# Side-chain swaps in a minibinder for Tax1-binding protein 3

The target was Tax1-binding protein 3, with this sequence: MASYTPGESFSTVVECIEVRKLRQGDNLILGFSIGGGIDQDPGQNPYSMDKSDKGVYVTKVALGGPADLAGLKIGDKIMQVNGWDMTMVTHDQARKKLTKKNEEAVRLLVTRKSLQNVVHHAQLC

The starting minibinder had this sequence: SSEEEVERFLRRQAEQFMEEKKKSKEPAKFYLLTSKGELEVDDSDNFEDAEEAFRYLMEKLRQ

Backbone model:
Amino acid sequence: MASYTPGESFSTVVECIEVRKLRQGDNLILGFSIGGGIDQDPGQNPYSMDKSDKGVYVTKVALGGPADLAGLKIGDKIMQVNGWDMTMVTHDQARKKLTKKNEEAVRLLVTRKSLQNVVHHAQLC
Amino acid sequence: SSEEEVERFLRRQAEQFMEEKKKSKEPAKFYLLTSKGELEVDDSDNFEDAEEAFRYLMEKLRQ
């Protein structure tokens, strides 16, 4: 039996977040880091309610960076990047989809655990 | 200018890394995705202050 704290509940919310990258020469900086991917141990994800979830999730958001300003949060599960699926990719594939040099921004469809009982409809990304 | 924005960003990261390293009983670790790969710093990197950390990050980014 999984334990829980009485009086608390979580819901999954969906957010559409656009991160405009910072440019340093030909290098584009996103300001966040990821964990997960289908080749990773899903039990290492401290944010997942489903410990078999092999999805890609945010592990760090640099304060004041592009991702922080865009509203990305630690623990967000990345579902899509510019319309491309992120739920069935390796860690390296996820990194490459996020860091394409010809893209100045990425539109992220993410899911987020929230203490609120309100479910928001996803905006089209 | 974009160079000014990058410098401001990396100074904040350097300051945060130094604060985390001072406060943490656990290893500090920092890396971020960039179009050239991952920008990485961890507990094995020792800096005297945030300015030294900032210059290290700028140098790695420019490589």

Every structure and binding effect described here was computed rather than measured.

## The binder's first helix and first strand

The first candidate combined F to Y at position 9, Q to F at position 13 and Y to Q at position 31. It underperformed in silico, leaving the starting design as the incumbent. In the binder's first helix, F9 had nestled among target L22, I29, A62, G65 and P66, while Q13 hydrogen-bonded to the backbone of target L63. On the first strand, Y31 had met target S33. The candidate could not be placed reliably on the target, and no one swap could be blamed.

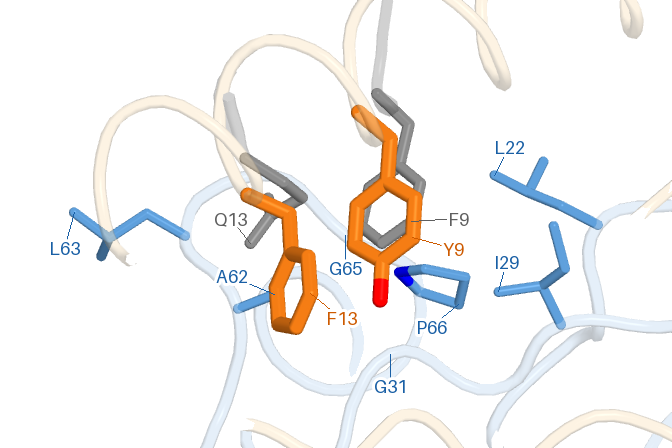
F to Y at position 9 and Q to F at position 13, with old side chains gray, new ones orange, and target residues including L22, I29 and L63 blue. Only one of the repeated predictions is pictured each time, with dashes for its possible hydrogen bonds; the text goes by what most predictions agree on, which may be fewer bonds.

Swapping L to F at position 33 was predicted to diminish binding. Binder L33 had paired its backbone with target F32 and set its side chain against target I34, R95 and L98. The new binding mode was uncertain, but a rigid ring may have been too bulky for that space.

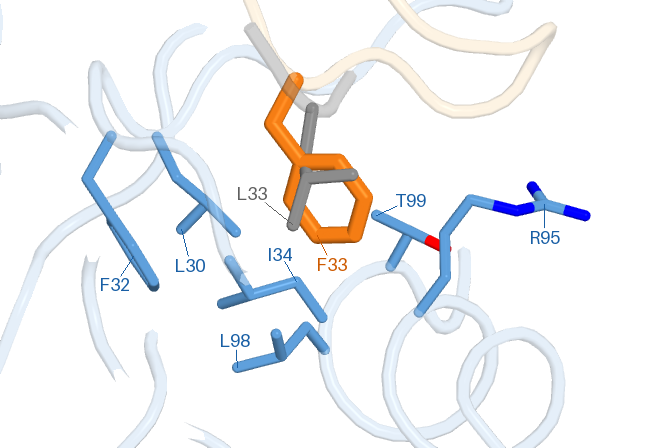
L to F at position 33, with target F32, I34, R95 and L98.

Next came E to R at position 5, V to L at position 6 and F to H at position 9, together expected to reduce affinity sharply. All three original residues had touched target L22, and V6 and F9 also reached target I29. No dependable complex emerged, though disruption of this hydrophobic patch was a plausible cause.

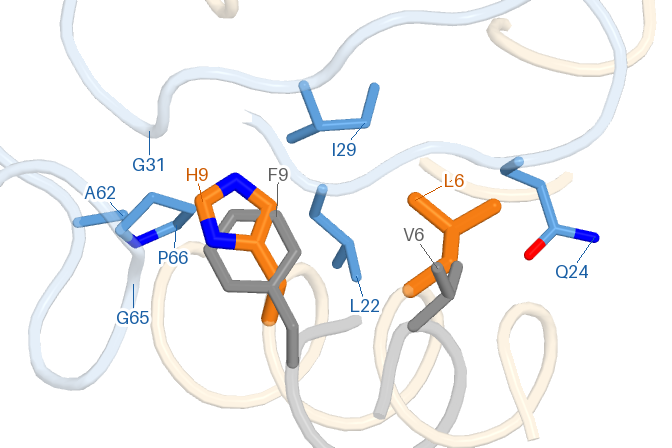
F to H at position 9 and V to L at position 6, with target L22, Q24, I29 and P66.

A candidate with E to A at position 5, V to A at position 6 and V to I at position 41 performed about like the incumbent in silico and was not kept. Binder A5 only grazed target L22, while A6 held target L22 and Q24 but lost I29. Position 41, on the second strand, had no lasting target contact either way. Binder T34 and S35 lost hydrogen bonds to target N27, perhaps offset by new contacts from binder E3 to target Q24 and G25 and from binder L10 to target I29.

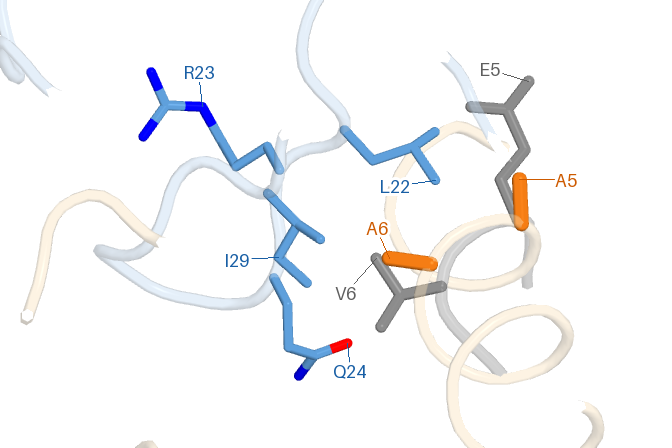
V to A at position 6 and E to A at position 5, with target L22, Q24 and I29.

On its own, V to L at position 6 underperformed in silico. Valine had fitted against target L22, Q24 and I29, whereas the leucine version had no well-defined placement. Since both are hydrophobic, leucine's extra length or different branching was the likelier problem.

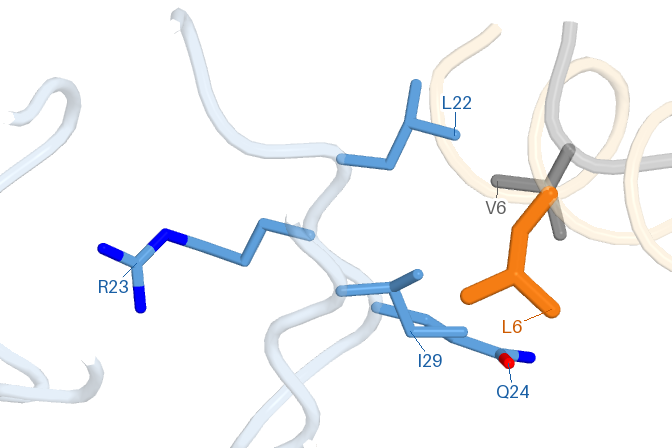
V to L at position 6, with target L22, Q24 and I29.

## Around the rim and beside target S33

Changing E to G at position 20 was expected to reduce affinity. This first-helix glutamate had no persistent target contact, and the candidate's docking was uncertain, so contacts did not explain the result. Glycine's flexibility may have destabilized the helix.

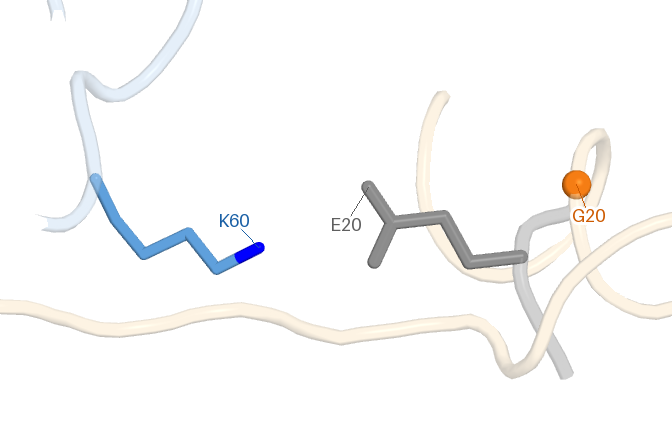
E to G at position 20, with target K60.

In the binder's second helix, R to Y at position 62 was predicted to diminish binding. The arginine had only brushed target Q24. With so slight a contact beforehand and no trustworthy arrangement afterward, the cause stayed unclear.

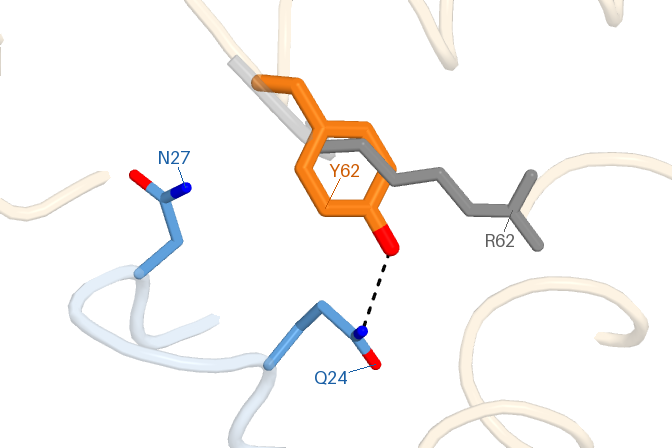
R to Y at position 62, with target Q24 and N27.

Swapping Y to T at position 31 left predicted binding essentially unchanged, and the incumbent stayed. Threonine kept the backbone hydrogen bond to target S33 and replaced the ring's packing with a side-chain hydrogen bond. Elsewhere, gains such as a salt bridge from binder E5 to target R20 may have balanced packing lost by binder L32, L33 and S35.

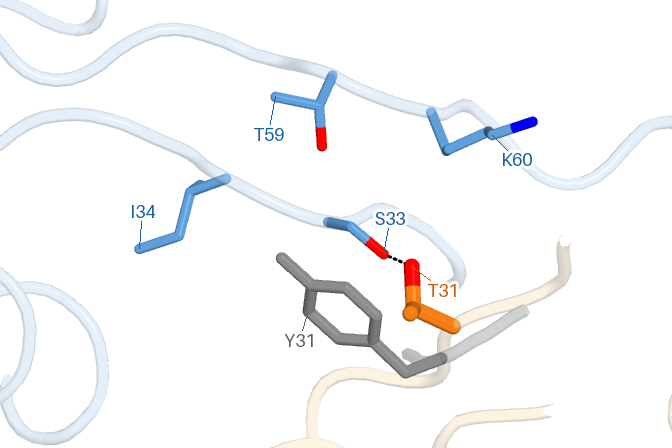
Y to T at position 31, with target S33, I34, T59 and K60.

The candidate carrying E to F at position 5 underperformed in silico. Glutamate had rested against target L22, and a ring might seem a natural partner for that leucine. The complex could not be modelled with confidence, however, perhaps because phenylalanine was too large here.

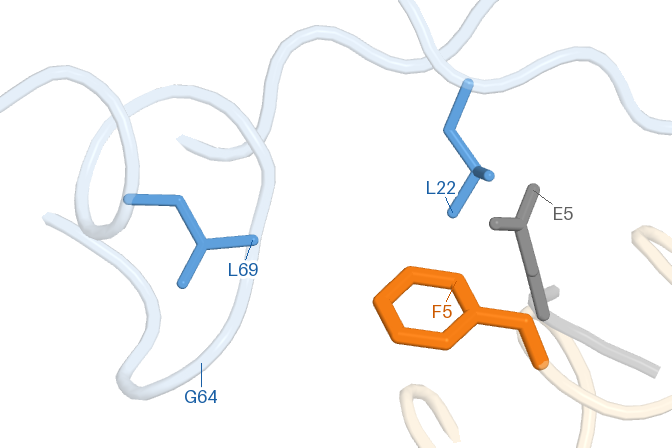
E to F at position 5, with target L22, G64 and L69.

Together, S to P at position 2, Q to E at position 13 and Y to I at position 31 were expected to reduce affinity. Binder S2 had skimmed target R23, Q13 had bonded to the backbone of target L63, and Y31 had lain against target S33. Their replacements could not be located reliably. Glutamate lacks glutamine's hydrogen-bond donor, which may have mattered, but that swap was not isolated.

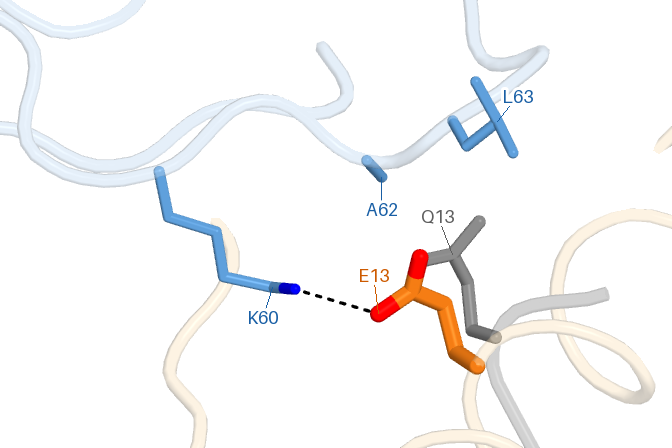
Q to E at position 13, with target K60, A62 and L63.

Changing Y to E at position 31 was predicted to boost binding greatly, and this candidate became the incumbent. Tyrosine's packing and backbone hydrogen bond with target S33 gave way to glancing contact with target S33 and K60. Binder S35 gained a backbone hydrogen bond to target R95, while L33, S35 and K36 gave up other contacts. These shifts did not readily explain so large a gain. One possibility was attraction between the negative glutamate and the target's positive K60, which neither tyrosine nor threonine could offer.

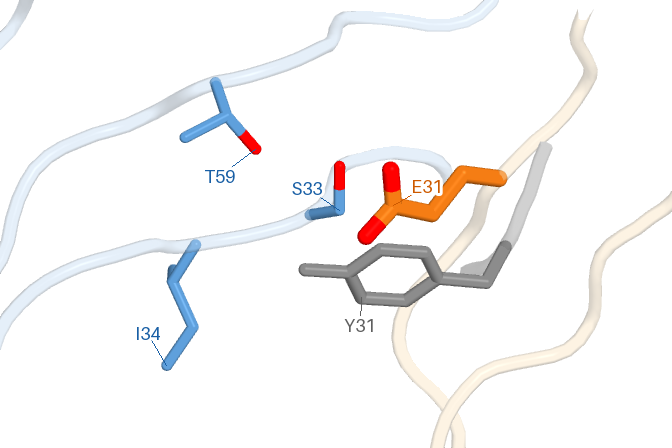
Y to E at position 31, with target S33, I34 and T59.

## The helix's N-terminal end and the paired strand

With E31 carried forward, E to V at position 5 made no appreciable difference to expected affinity and was not adopted. In the incumbent, binder E5 formed a salt bridge with target R20 and leaned on target L22. Valine kept only the L22 contact, while binder L33 gained contacts with target L30 and I34. The salt bridge appeared dispensable, or at least easy to compensate for.

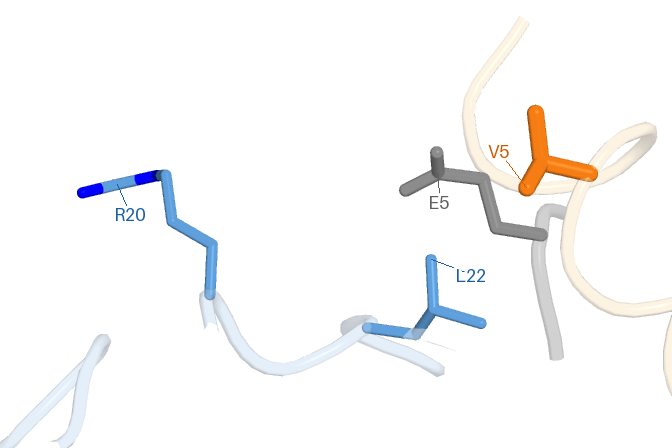
E to V at position 5, with target R20 and L22.

Another candidate combined E to Y at position 31, L to I at position 32 and A to L at position 53. It underperformed badly in silico and had no reliable bound arrangement. Binder L32 had covered target G31, F32 and A62, whereas A53, in the second helix, had no regular target partner. Undoing the earlier gain at position 31 probably contributed, though the other swaps may have added to the loss.

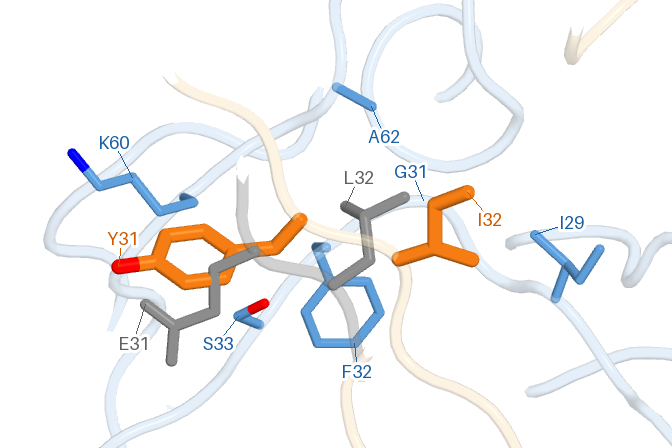
E to Y at position 31 and L to I at position 32, with target G31, F32, S33, K60 and A62.

Swapping V to Q at position 6 was predicted to diminish binding severely. Glutamine stayed against target Q24 and I29 and added a hydrogen bond to Q24, but lost target L22. Binder T34 and S35 also lost hydrogen bonds to target N27, although binder E38 gained a salt bridge to target R95. Alongside the leucine and alanine results, this suggested that position 6 suited a compact, nonpolar side chain.

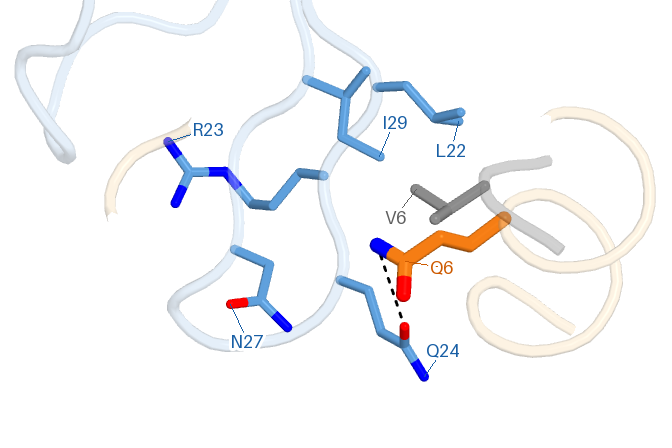
V to Q at position 6, with target L22, Q24, N27 and I29.

A swap of E to M at position 3 was expected to reduce affinity substantially. Glutamate had lain against target Q24 and hydrogen-bonded to the backbone of target G25, while methionine merely grazed Q24. The bonds from binder T34 and S35 to target N27 disappeared again. Because the alanine-containing candidate had lost those without an overall penalty, the missing polar contact at position 3 may have been part of the cost.

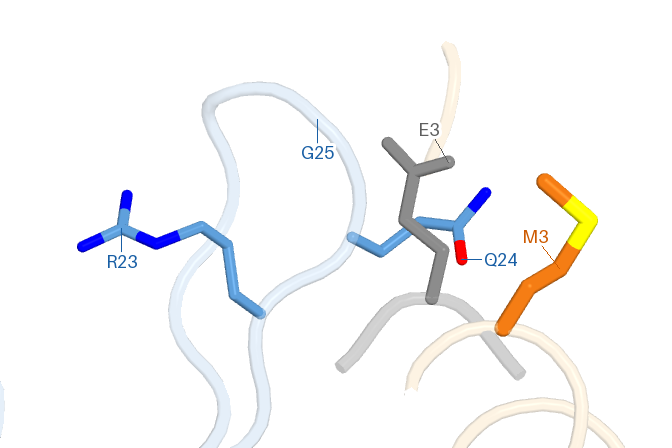
E to M at position 3, with target R23, Q24 and G25.

## The binder's loop and the surface around target A62

In the loop after the binder's first strand, K to N at position 36 was expected to enhance affinity, giving a new incumbent. Lysine had simply rested against target N27. Asparagine kept that contact, added a backbone hydrogen bond to N27, and hydrogen-bonded to target D26 and K101. Its neutral amide can both donate and accept, which probably suited a site with an acidic and a basic neighbor. Farther away, binder R12 and Q16 came against target L63, while binder L33 lost touch with target L98.

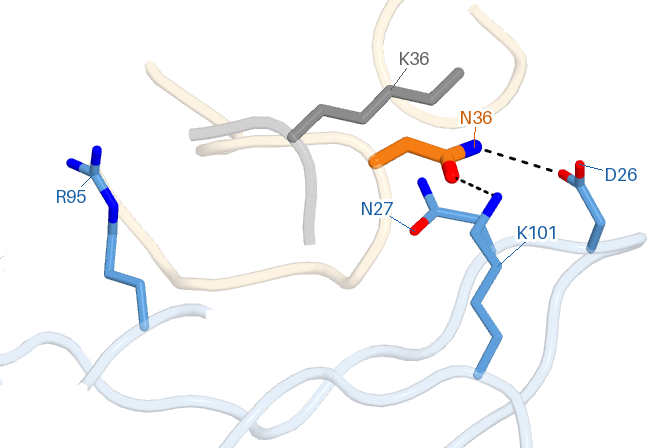
K to N at position 36, with target D26, N27 and K101.

On the design holding E31 and N36, L to M at position 32 was neutral in silico and was set aside. Methionine retained target G31 and F32 but exchanged A62 for I29. Binder F9 gained target G64 while losing L22, I29 and P66. The hydrophobic surface seemed able to rearrange around a flexible side chain without net benefit.

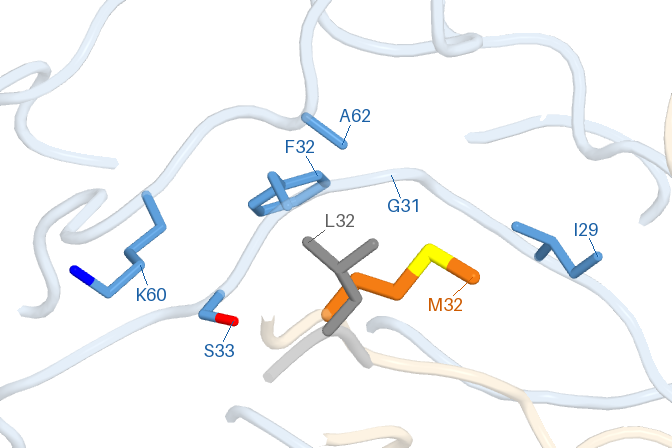
L to M at position 32, with target I29, G31, F32 and A62.

Changing F to N at position 9 was predicted to diminish binding steeply. The ring had spanned target L22, I29, A62, G65 and P66, and without it no convincing complex was found. A small polar amide presumably could not cover that broad, nonpolar patch.

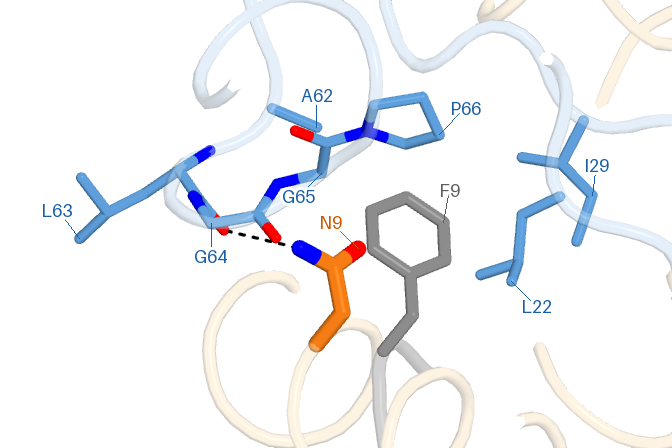
F to N at position 9, with target L22, I29, A62, G65 and P66.

A candidate with Q to N at position 13, Q to R at position 16 and L to A at position 61 outperformed the incumbent in silico and replaced it. Binder N13 preserved the hydrogen bond to the backbone of target L63 and added packing against target A62 and L63. R16 touched L63, as glutamine had. In the second helix, A61 kept a backbone hydrogen bond to target N27 but gave up leucine's contacts with target Q24 and I29. Binder E3 regained target Q24 and G25, and binder L33 regained target L98. A snugger first helix may have helped, but no single swap could be credited.

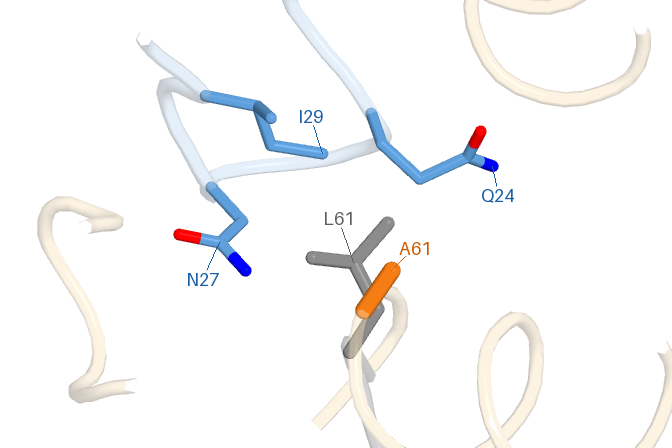
L to A at position 61, with target Q24, N27 and I29.

## The whole interface

The best design overall carried N13, R16, E31, N36 and A61. It was predicted to bind far better than the starting design, with a confidently modelled interface.

Its sequence was: SSEEEVERFLRRNAERFMEEKKKSKEPAKFELLTSNGELEVDDSDNFEDAEEAFRYLMEKARQ

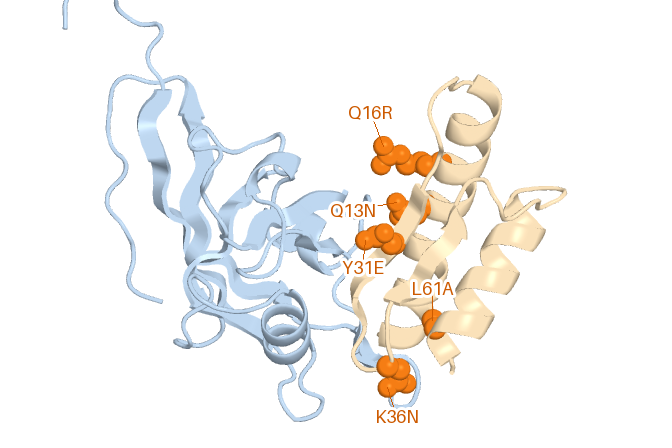
The final complex, with the target pale blue, the binder pale orange and side chains that differ from the start as orange spheres.

Against this target, the predictions favored a binder strand paired with the backbone of target L30 and F32. Leucine at binder position 33 reached target I34, R95 and L98, while leucine or methionine served at position 32. Glutamate was the best residue tried at position 31, possibly because of nearby target K60. Just beyond, binder T34, S35 and N36 supplied small polar groups for hydrogen bonds with target D26, N27, L28 and K101, and asparagine was preferred to lysine at position 36.

On the binder's first helix, the predictions favored phenylalanine at position 9 and a compact nonpolar residue at position 6, both facing target L22 and I29, plus a hydrogen-bonding glutamate at position 3. Position 5 accepted glutamate or valine. Binder N13 and R16, beside target L63, were supported only as a set with A61. The swaps to avoid, by these predictions, were phenylalanine at positions 5 or 33, longer side chains at 6, a small polar residue at 9, methionine at 3, glycine at 20 and tyrosine at 62.